The target was signal peptidase I from a Bacteroidales bacterium: MNKQDLLPLNEVGLTLLSEGKTLKLRAEGFSMYPSIKPGSLVYIEPADIPALKKGDIVVWRLDPGFVMHRIVRKFEKNNQVFVVTRGDCNLYEDEALPENLIVGKVTGIEYPEGTPVALRRYMKPEPDYFLNRLSATIMRIRRSLKNKIRKAQS

The starting design was a minibinder of 66 residues: DYLYLSFEYKRREDGRFRTLKLHIEVEKNGRIRSDEMEFPYDSEDDPEYLARLILAAVDEFYAAAA

The predicted pose of the binder on its target:
Amino acid sequence: MNKQDLLPLNEVGLTLLSEGKTLKLRAEGFSMYPSIKPGSLVYIEPADIPALKKGDIVVWRLDPGFVMHRIVRKFEKNNQVFVVTRGDCNLYEDEALPENLIVGKVTGIEYPEGTPVALRRYMKPEPDYFLNRLSATIMRIRRSLKNKIRKAQS
Amino acid sequence: DYLYLSFEYKRREDGRFRTLKLHIEVEKNGRIRSDEMEFPYDSEDDPEYLARLILAAVDEFYAAAA
């Protein structure tokens, strides 16, 4: 699947959020592990920009896609508010972006089986990025091995 | 109240067309309505046109769930 194949899907989601609708999506990546595990269901509401704060998990447009990361800090420069985000297991912070490019905020998470994830487990102002990255790497290796074992036994 | 969206790209067996399959659920007041829709997708299609087709179908389904 190339980047052109993703453009319609991203545009649909962003438009629906701009219309004030709450989206429920299944997470596929590892960048927010373990706060958002792959296969989890994520509820995204339209962002209430003035209410955004450090620790919130937000969605913002990055052509050709969007990013779902945690706010690390906000700052003002030349009378414009900027936000810096970072994935919970990423080595580096994202480039600062104007606050008004944020389109959504994560307001709920469910484990893949549908059990709600407690707020305290994902609303963290100070994630342990190193431990999270190590955990995500181990989890990805375990998934790869499990899939190879399953195929060998079929 | 929410919209659940799940997309899947599918190739036909002849390999000449791609189809985008959408599974949609609308939850309102504890009731869930769901549907599956298919949209033709070709690498030559305008992606913005495809997005508008999907949005029109989603809006219609969402309104009908009201």

The site combined a target helix, bearing D5, L7, P8, L9, E11, V12, T15 and L16, with the loop residue K21 and a strand that included T22, L23 and K24. The binder's first strand paired with that target strand through backbone hydrogen bonds, while its helix lay against the target helix. Binder Y9, R18 and Y41 gathered around target D5.

All structures and binding effects were computed, not measured. Each candidate was made from, and compared with, the incumbent, meaning the best design up to that point.

R18P, in the binder's second strand, made predicted affinity fall sharply. R18 had formed a salt bridge with target D5, whereas the proline variant could not be placed reliably on the target. Proline lacks both the positive charge and the backbone NH used in strand pairing, so either loss could have been responsible. The starting design remained the incumbent.

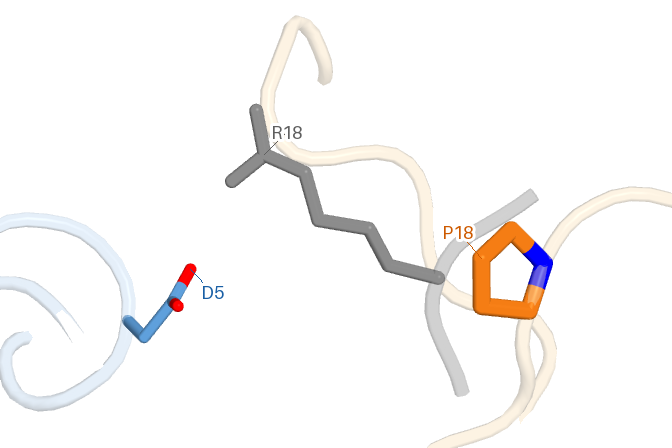
R18P beside target D5, with the old side chain in gray, the new one in orange and target residues in blue. Throughout, dashed lines are the polar contacts of just the one model drawn; the discussion ignores those that don't recur across predictions.

D1G, at the binder's N terminus, gave a better predicted binder and became the incumbent. Aspartate and glycine alike only grazed target T22, so the contacts did not explain the gain.

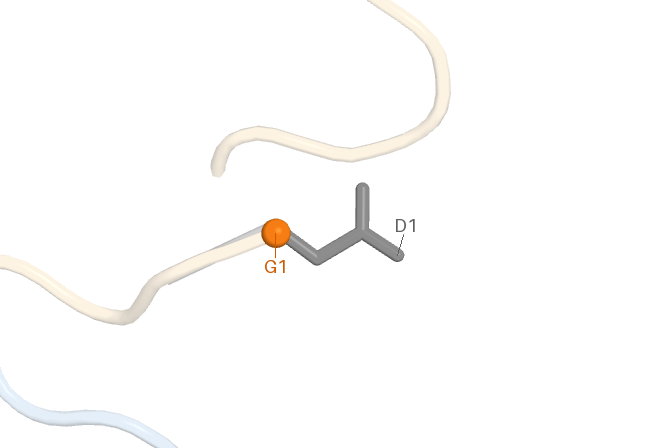
D1G, with no target residue near enough to be drawn.

Y62W, in the binder's helix, was predicted to boost binding and was carried forward with G1. Both rings rested against target K21, and the larger indole may have covered the lysine's hydrocarbon stem better. Binder L3 also regained a contact with K21 seen in the starting design, while binder D59 lost its salt bridge to that lysine.

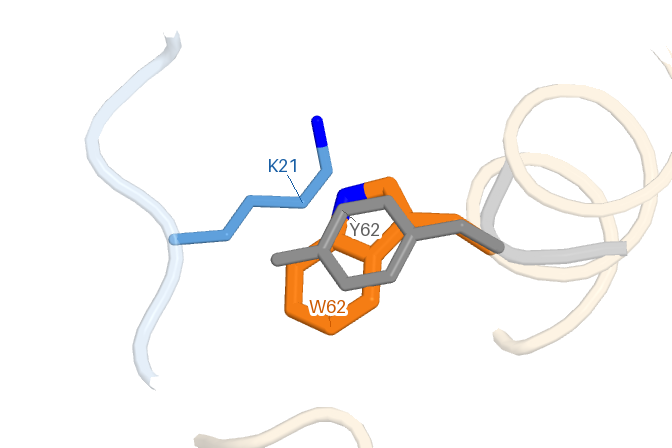
Y62W next to target K21.

With D35I, in the binder's third strand, predicted affinity fell steeply, and the mutation was dropped. D35 had made no lasting contact with the target, yet the variant had no dependable bound arrangement. An effect on the binder's own fold was possible, but the contacts offered no explanation.

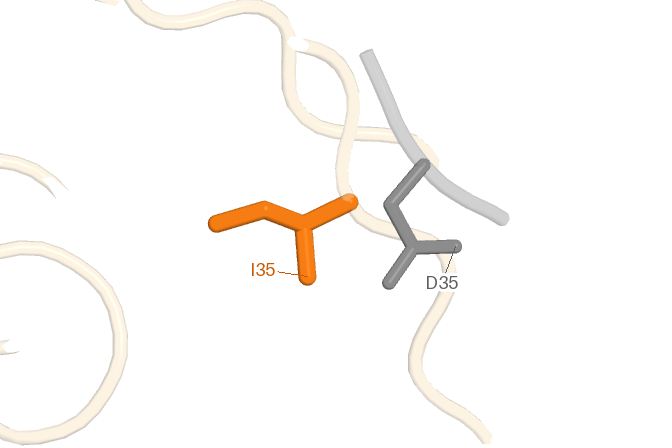
D35I, with no target residue within drawing range.

Y2E, in the binder's first strand, produced a much poorer predicted binder. The tyrosine had lain against target T22, K24 and Y43, and with glutamate the binding mode became uncertain. Although a carboxylate might seem a natural partner for K24, this patch apparently depended on the broad packing surface of the ring.

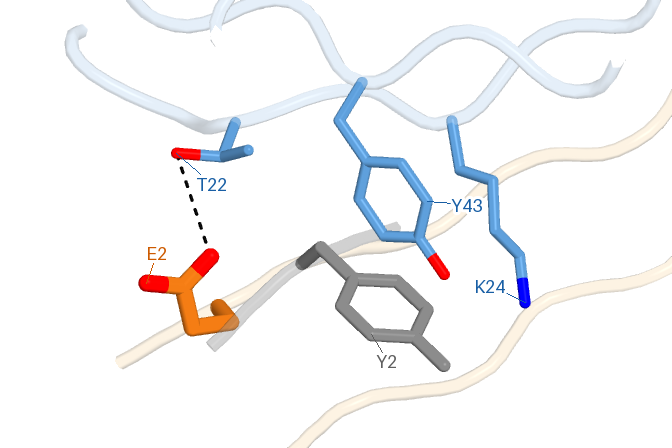
Y2E with target T22, K24 and Y43.

P47M, in the binder's helix, was predicted to diminish binding greatly. Proline had nestled against target L7 and P8, while methionine gave no convincing complex. A compact, rigid ring often suits the beginning of a helix, and a flexible chain may have sacrificed both that local shape and the close fit.

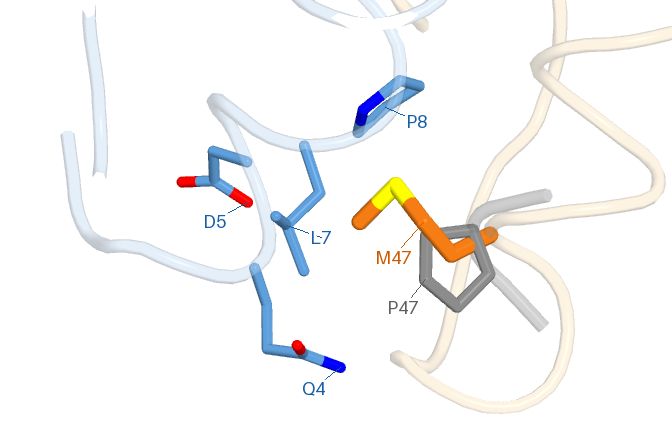
P47M overlaid on the earlier design's pose, with target Q4, D5, L7 and P8.

L50Q, also in the binder's helix, left predicted affinity about level, so the incumbent kept its leucine. Glutamine touched target P8 as leucine had, and binder Y9 picked up a contact with target L9. The position seemed able to accept a polar side chain of similar size.

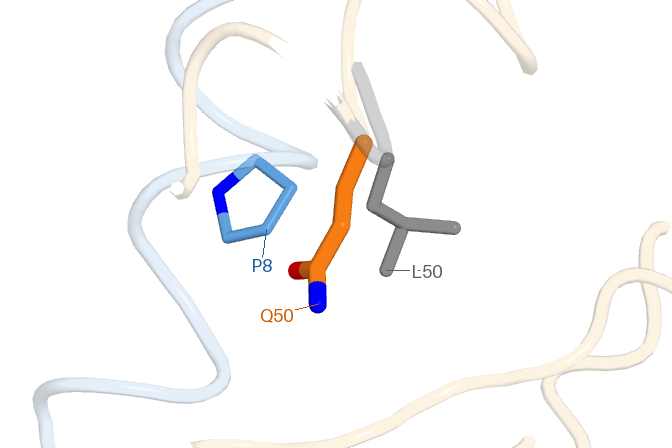
L50Q beside target P8.

The candidate carrying P47R was a far poorer predicted binder. Arginine still reached target L7 but no longer met P8, and binder A51 lost its contact with P8 too. Together with the methionine result, this suggested that long side chains, charged or not, were poor substitutes for proline against this part of the target helix.

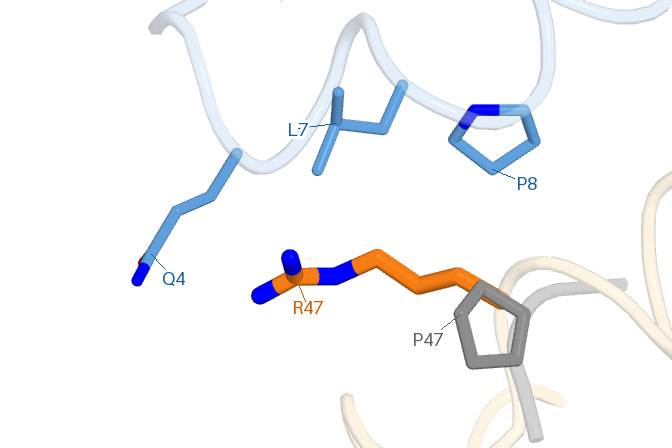
P47R with target Q4, L7 and P8.

L3V, in the binder's first strand, sent predicted affinity down sharply. Leucine had packed among target L16, K21 and L23, where helix and strand came together. Valine kept the backbone hydrogen bonds to target T22 and K24 but lost all that packing, probably because it was too short. Binder A51 also parted from target E11.

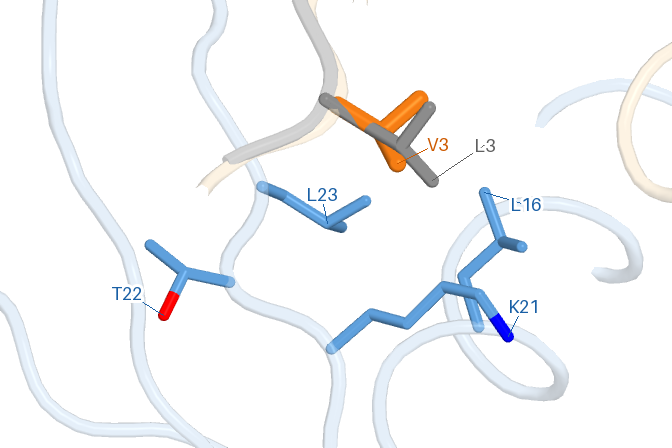
L3V with target L16, K21, T22 and L23.

Y41S, in the binder's third strand, made little difference to predicted binding and was not retained. The tyrosine's hydrogen bond to target D5 vanished, and serine found no regular partner on the target. Binder P47 lost touch with target P8, while binder D59 recovered its salt bridge to target K21. The hydrogen bond was apparently dispensable, or its loss was offset.

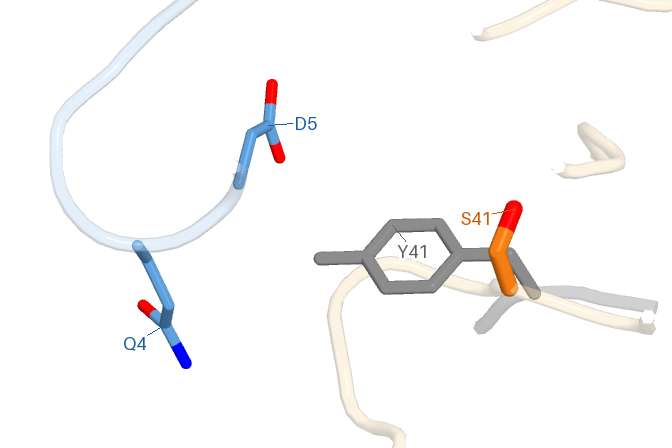
Y41S near target Q4 and D5.

L3F was predicted to diminish binding severely. Phenylalanine preserved the backbone bonds to target T22 and K24 and still touched L16 and K21, but it missed L23. Binder A51 again lost target E11. A larger hydrophobic group was thus not enough, presumably because a flat ring could not settle where branched leucine had.

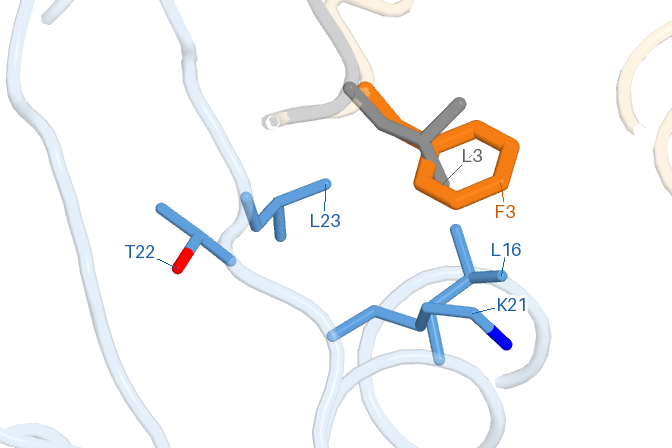
L3F among target L16, K21, T22 and L23.

L55A, in the binder's helix, caused a large fall in predicted affinity. Leucine had spanned target V12, T15 and L16, whereas alanine reached only T15, so lost hydrophobic packing was the likely cause. The changes also spread: binder Y9 and Y41 lost their hydrogen bonds to target D5, and binder E48 approached the like charge of target E11. New packing of binder Y41 on target P8 and a salt bridge from binder D59 to target K21 did not compensate.

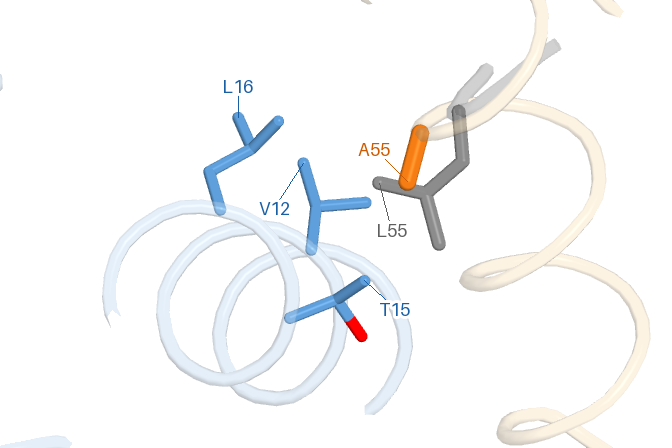
L55A opposite target V12, T15 and L16.

L3Y yielded a much poorer predicted binder. Tyrosine held on to target K21 and the backbone bonds with T22 and K24, but gave up L16 and L23. Binder L5 also lost its backbone bond to target K24, and binder V58 and W62 separated from target L16 and K21, respectively. The bulky, polar-tipped ring seemed to pry open the surrounding interface, and leucine stayed in place.

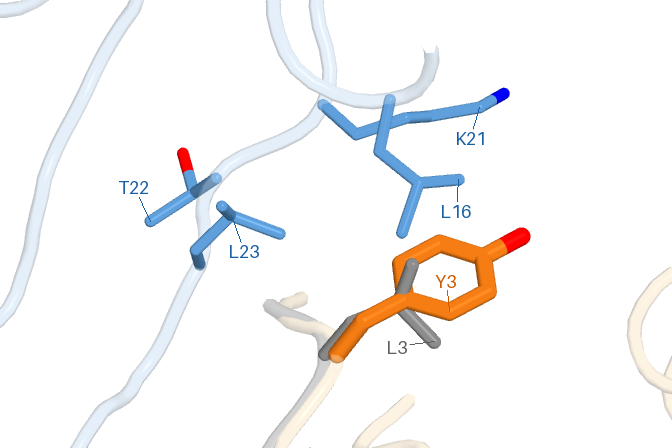
L3Y alongside target L16, K21, T22 and L23.

Predicted affinity was essentially unchanged by S6D, in the binder's first strand, and the incumbent stood. Neither serine nor aspartate engaged the target consistently, although binder Y4 gained a contact with target L41. The added charge probably lay too far from the target to matter.

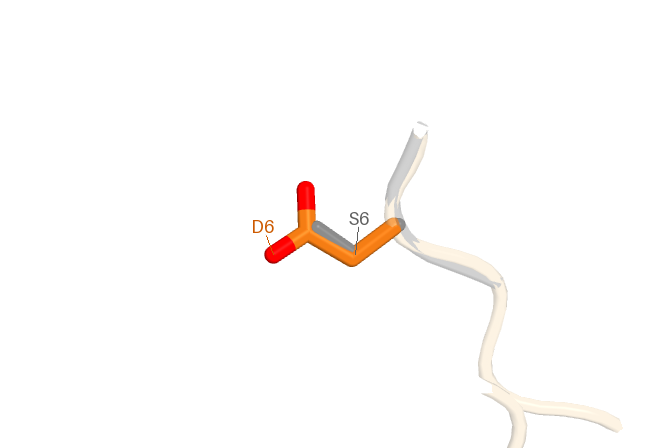
S6D, with no target residue close enough to appear.

V58P, in the binder's helix, was predicted to diminish binding drastically. Valine had leaned on target L16, and the variant had no well-defined position on the target. Proline within a helix interrupts backbone hydrogen bonding, so it may have distorted the segment that presented binder I54, L55 and W62.

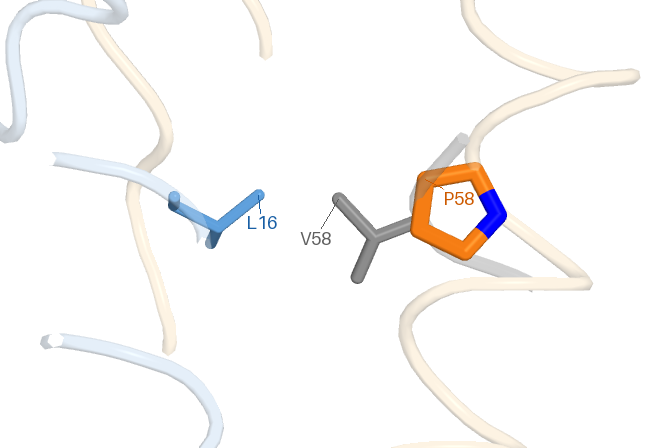
V58P superimposed on the earlier design's pose, with target L16.

V58M made for a far poorer predicted binder. Valine's contact with target L16 gave way to a complex too uncertain to interpret. Because methionine is comfortable in helices, helix breaking could not readily account for both results at this position. The simplest shared explanation was that the space suited valine's particular size and shape.

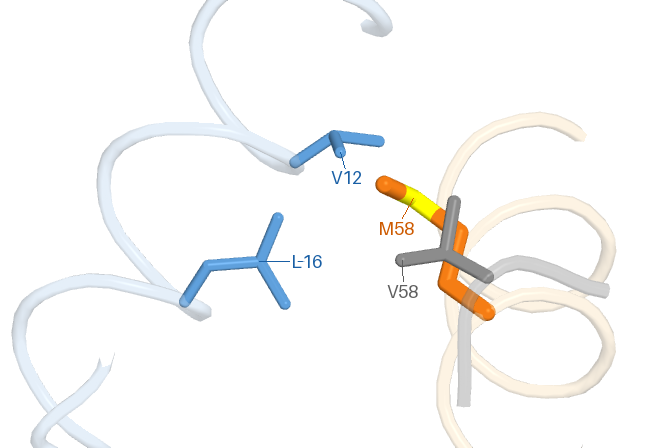
V58M near target V12 and L16.

With A51R, in the binder's helix, predicted affinity fell a long way. Arginine maintained alanine's contacts with target P8 and E11 and added a hydrogen bond to target T15. Binder Y9 also gained target L9, but binder P47 lost target L7. The extra bulk may have disturbed the seating of the helices, though the contacts alone did not explain so large a fall.

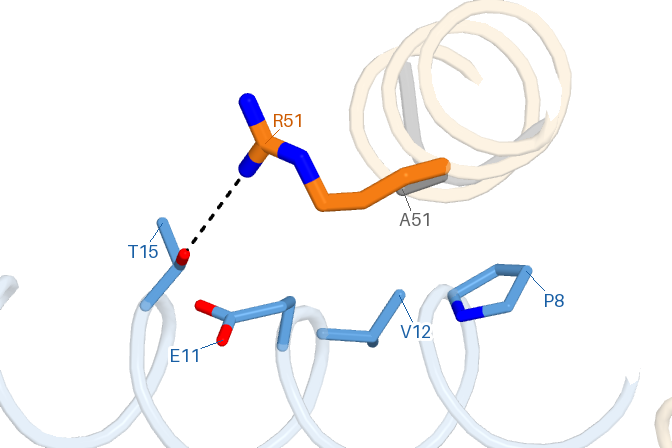
A51R with target P8, E11, V12 and T15.

The best design overall carried D1G and Y62W, and it was a far better predicted binder than the start, with a confidently modelled interface: GYLYLSFEYKRREDGRFRTLKLHIEVEKNGRIRSDEMEFPYDSEDDPEYLARLILAAVDEFWAAAA

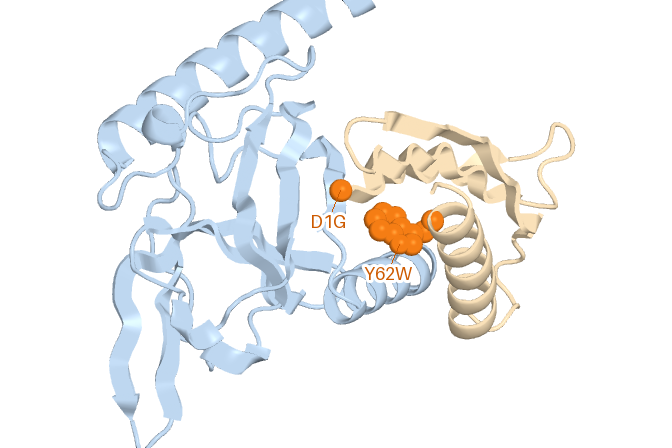
The whole final complex, with the target in pale blue, the binder in pale orange and the side chains that differ from the start as orange spheres.

The predictions favored a binder that paired its first strand with target T22 and K24 and covered the adjoining hydrophobic surface with closely fitted side chains. Binder position 3 called for leucine, since shorter and aromatic replacements fared badly even with their own backbone bonds intact. Tyrosine suited position 2, against target T22, K24 and Y43. Along the binder's helix, the preferred pattern was a rigid proline at 47, a small alanine at 51, a leucine long enough to reach target V12 and L16 at 55, a compact valine at 58 and a broad tryptophan over target K21 at 62. Arginine at 18, facing target D5, was worth keeping, although only proline was tried in its place.

The predictions also preferred glycine at binder position 1 and aspartate at 35, for reasons the contacts did not reveal, and tolerated the polar replacements tried at 6, 41 and 50. They argued against putting proline into the second strand or the middle of the helix, trading away hydrophobic packing at 2, 3 or 55, and introducing long side chains at 47, 51 or 58, where the binder's helix met the target's.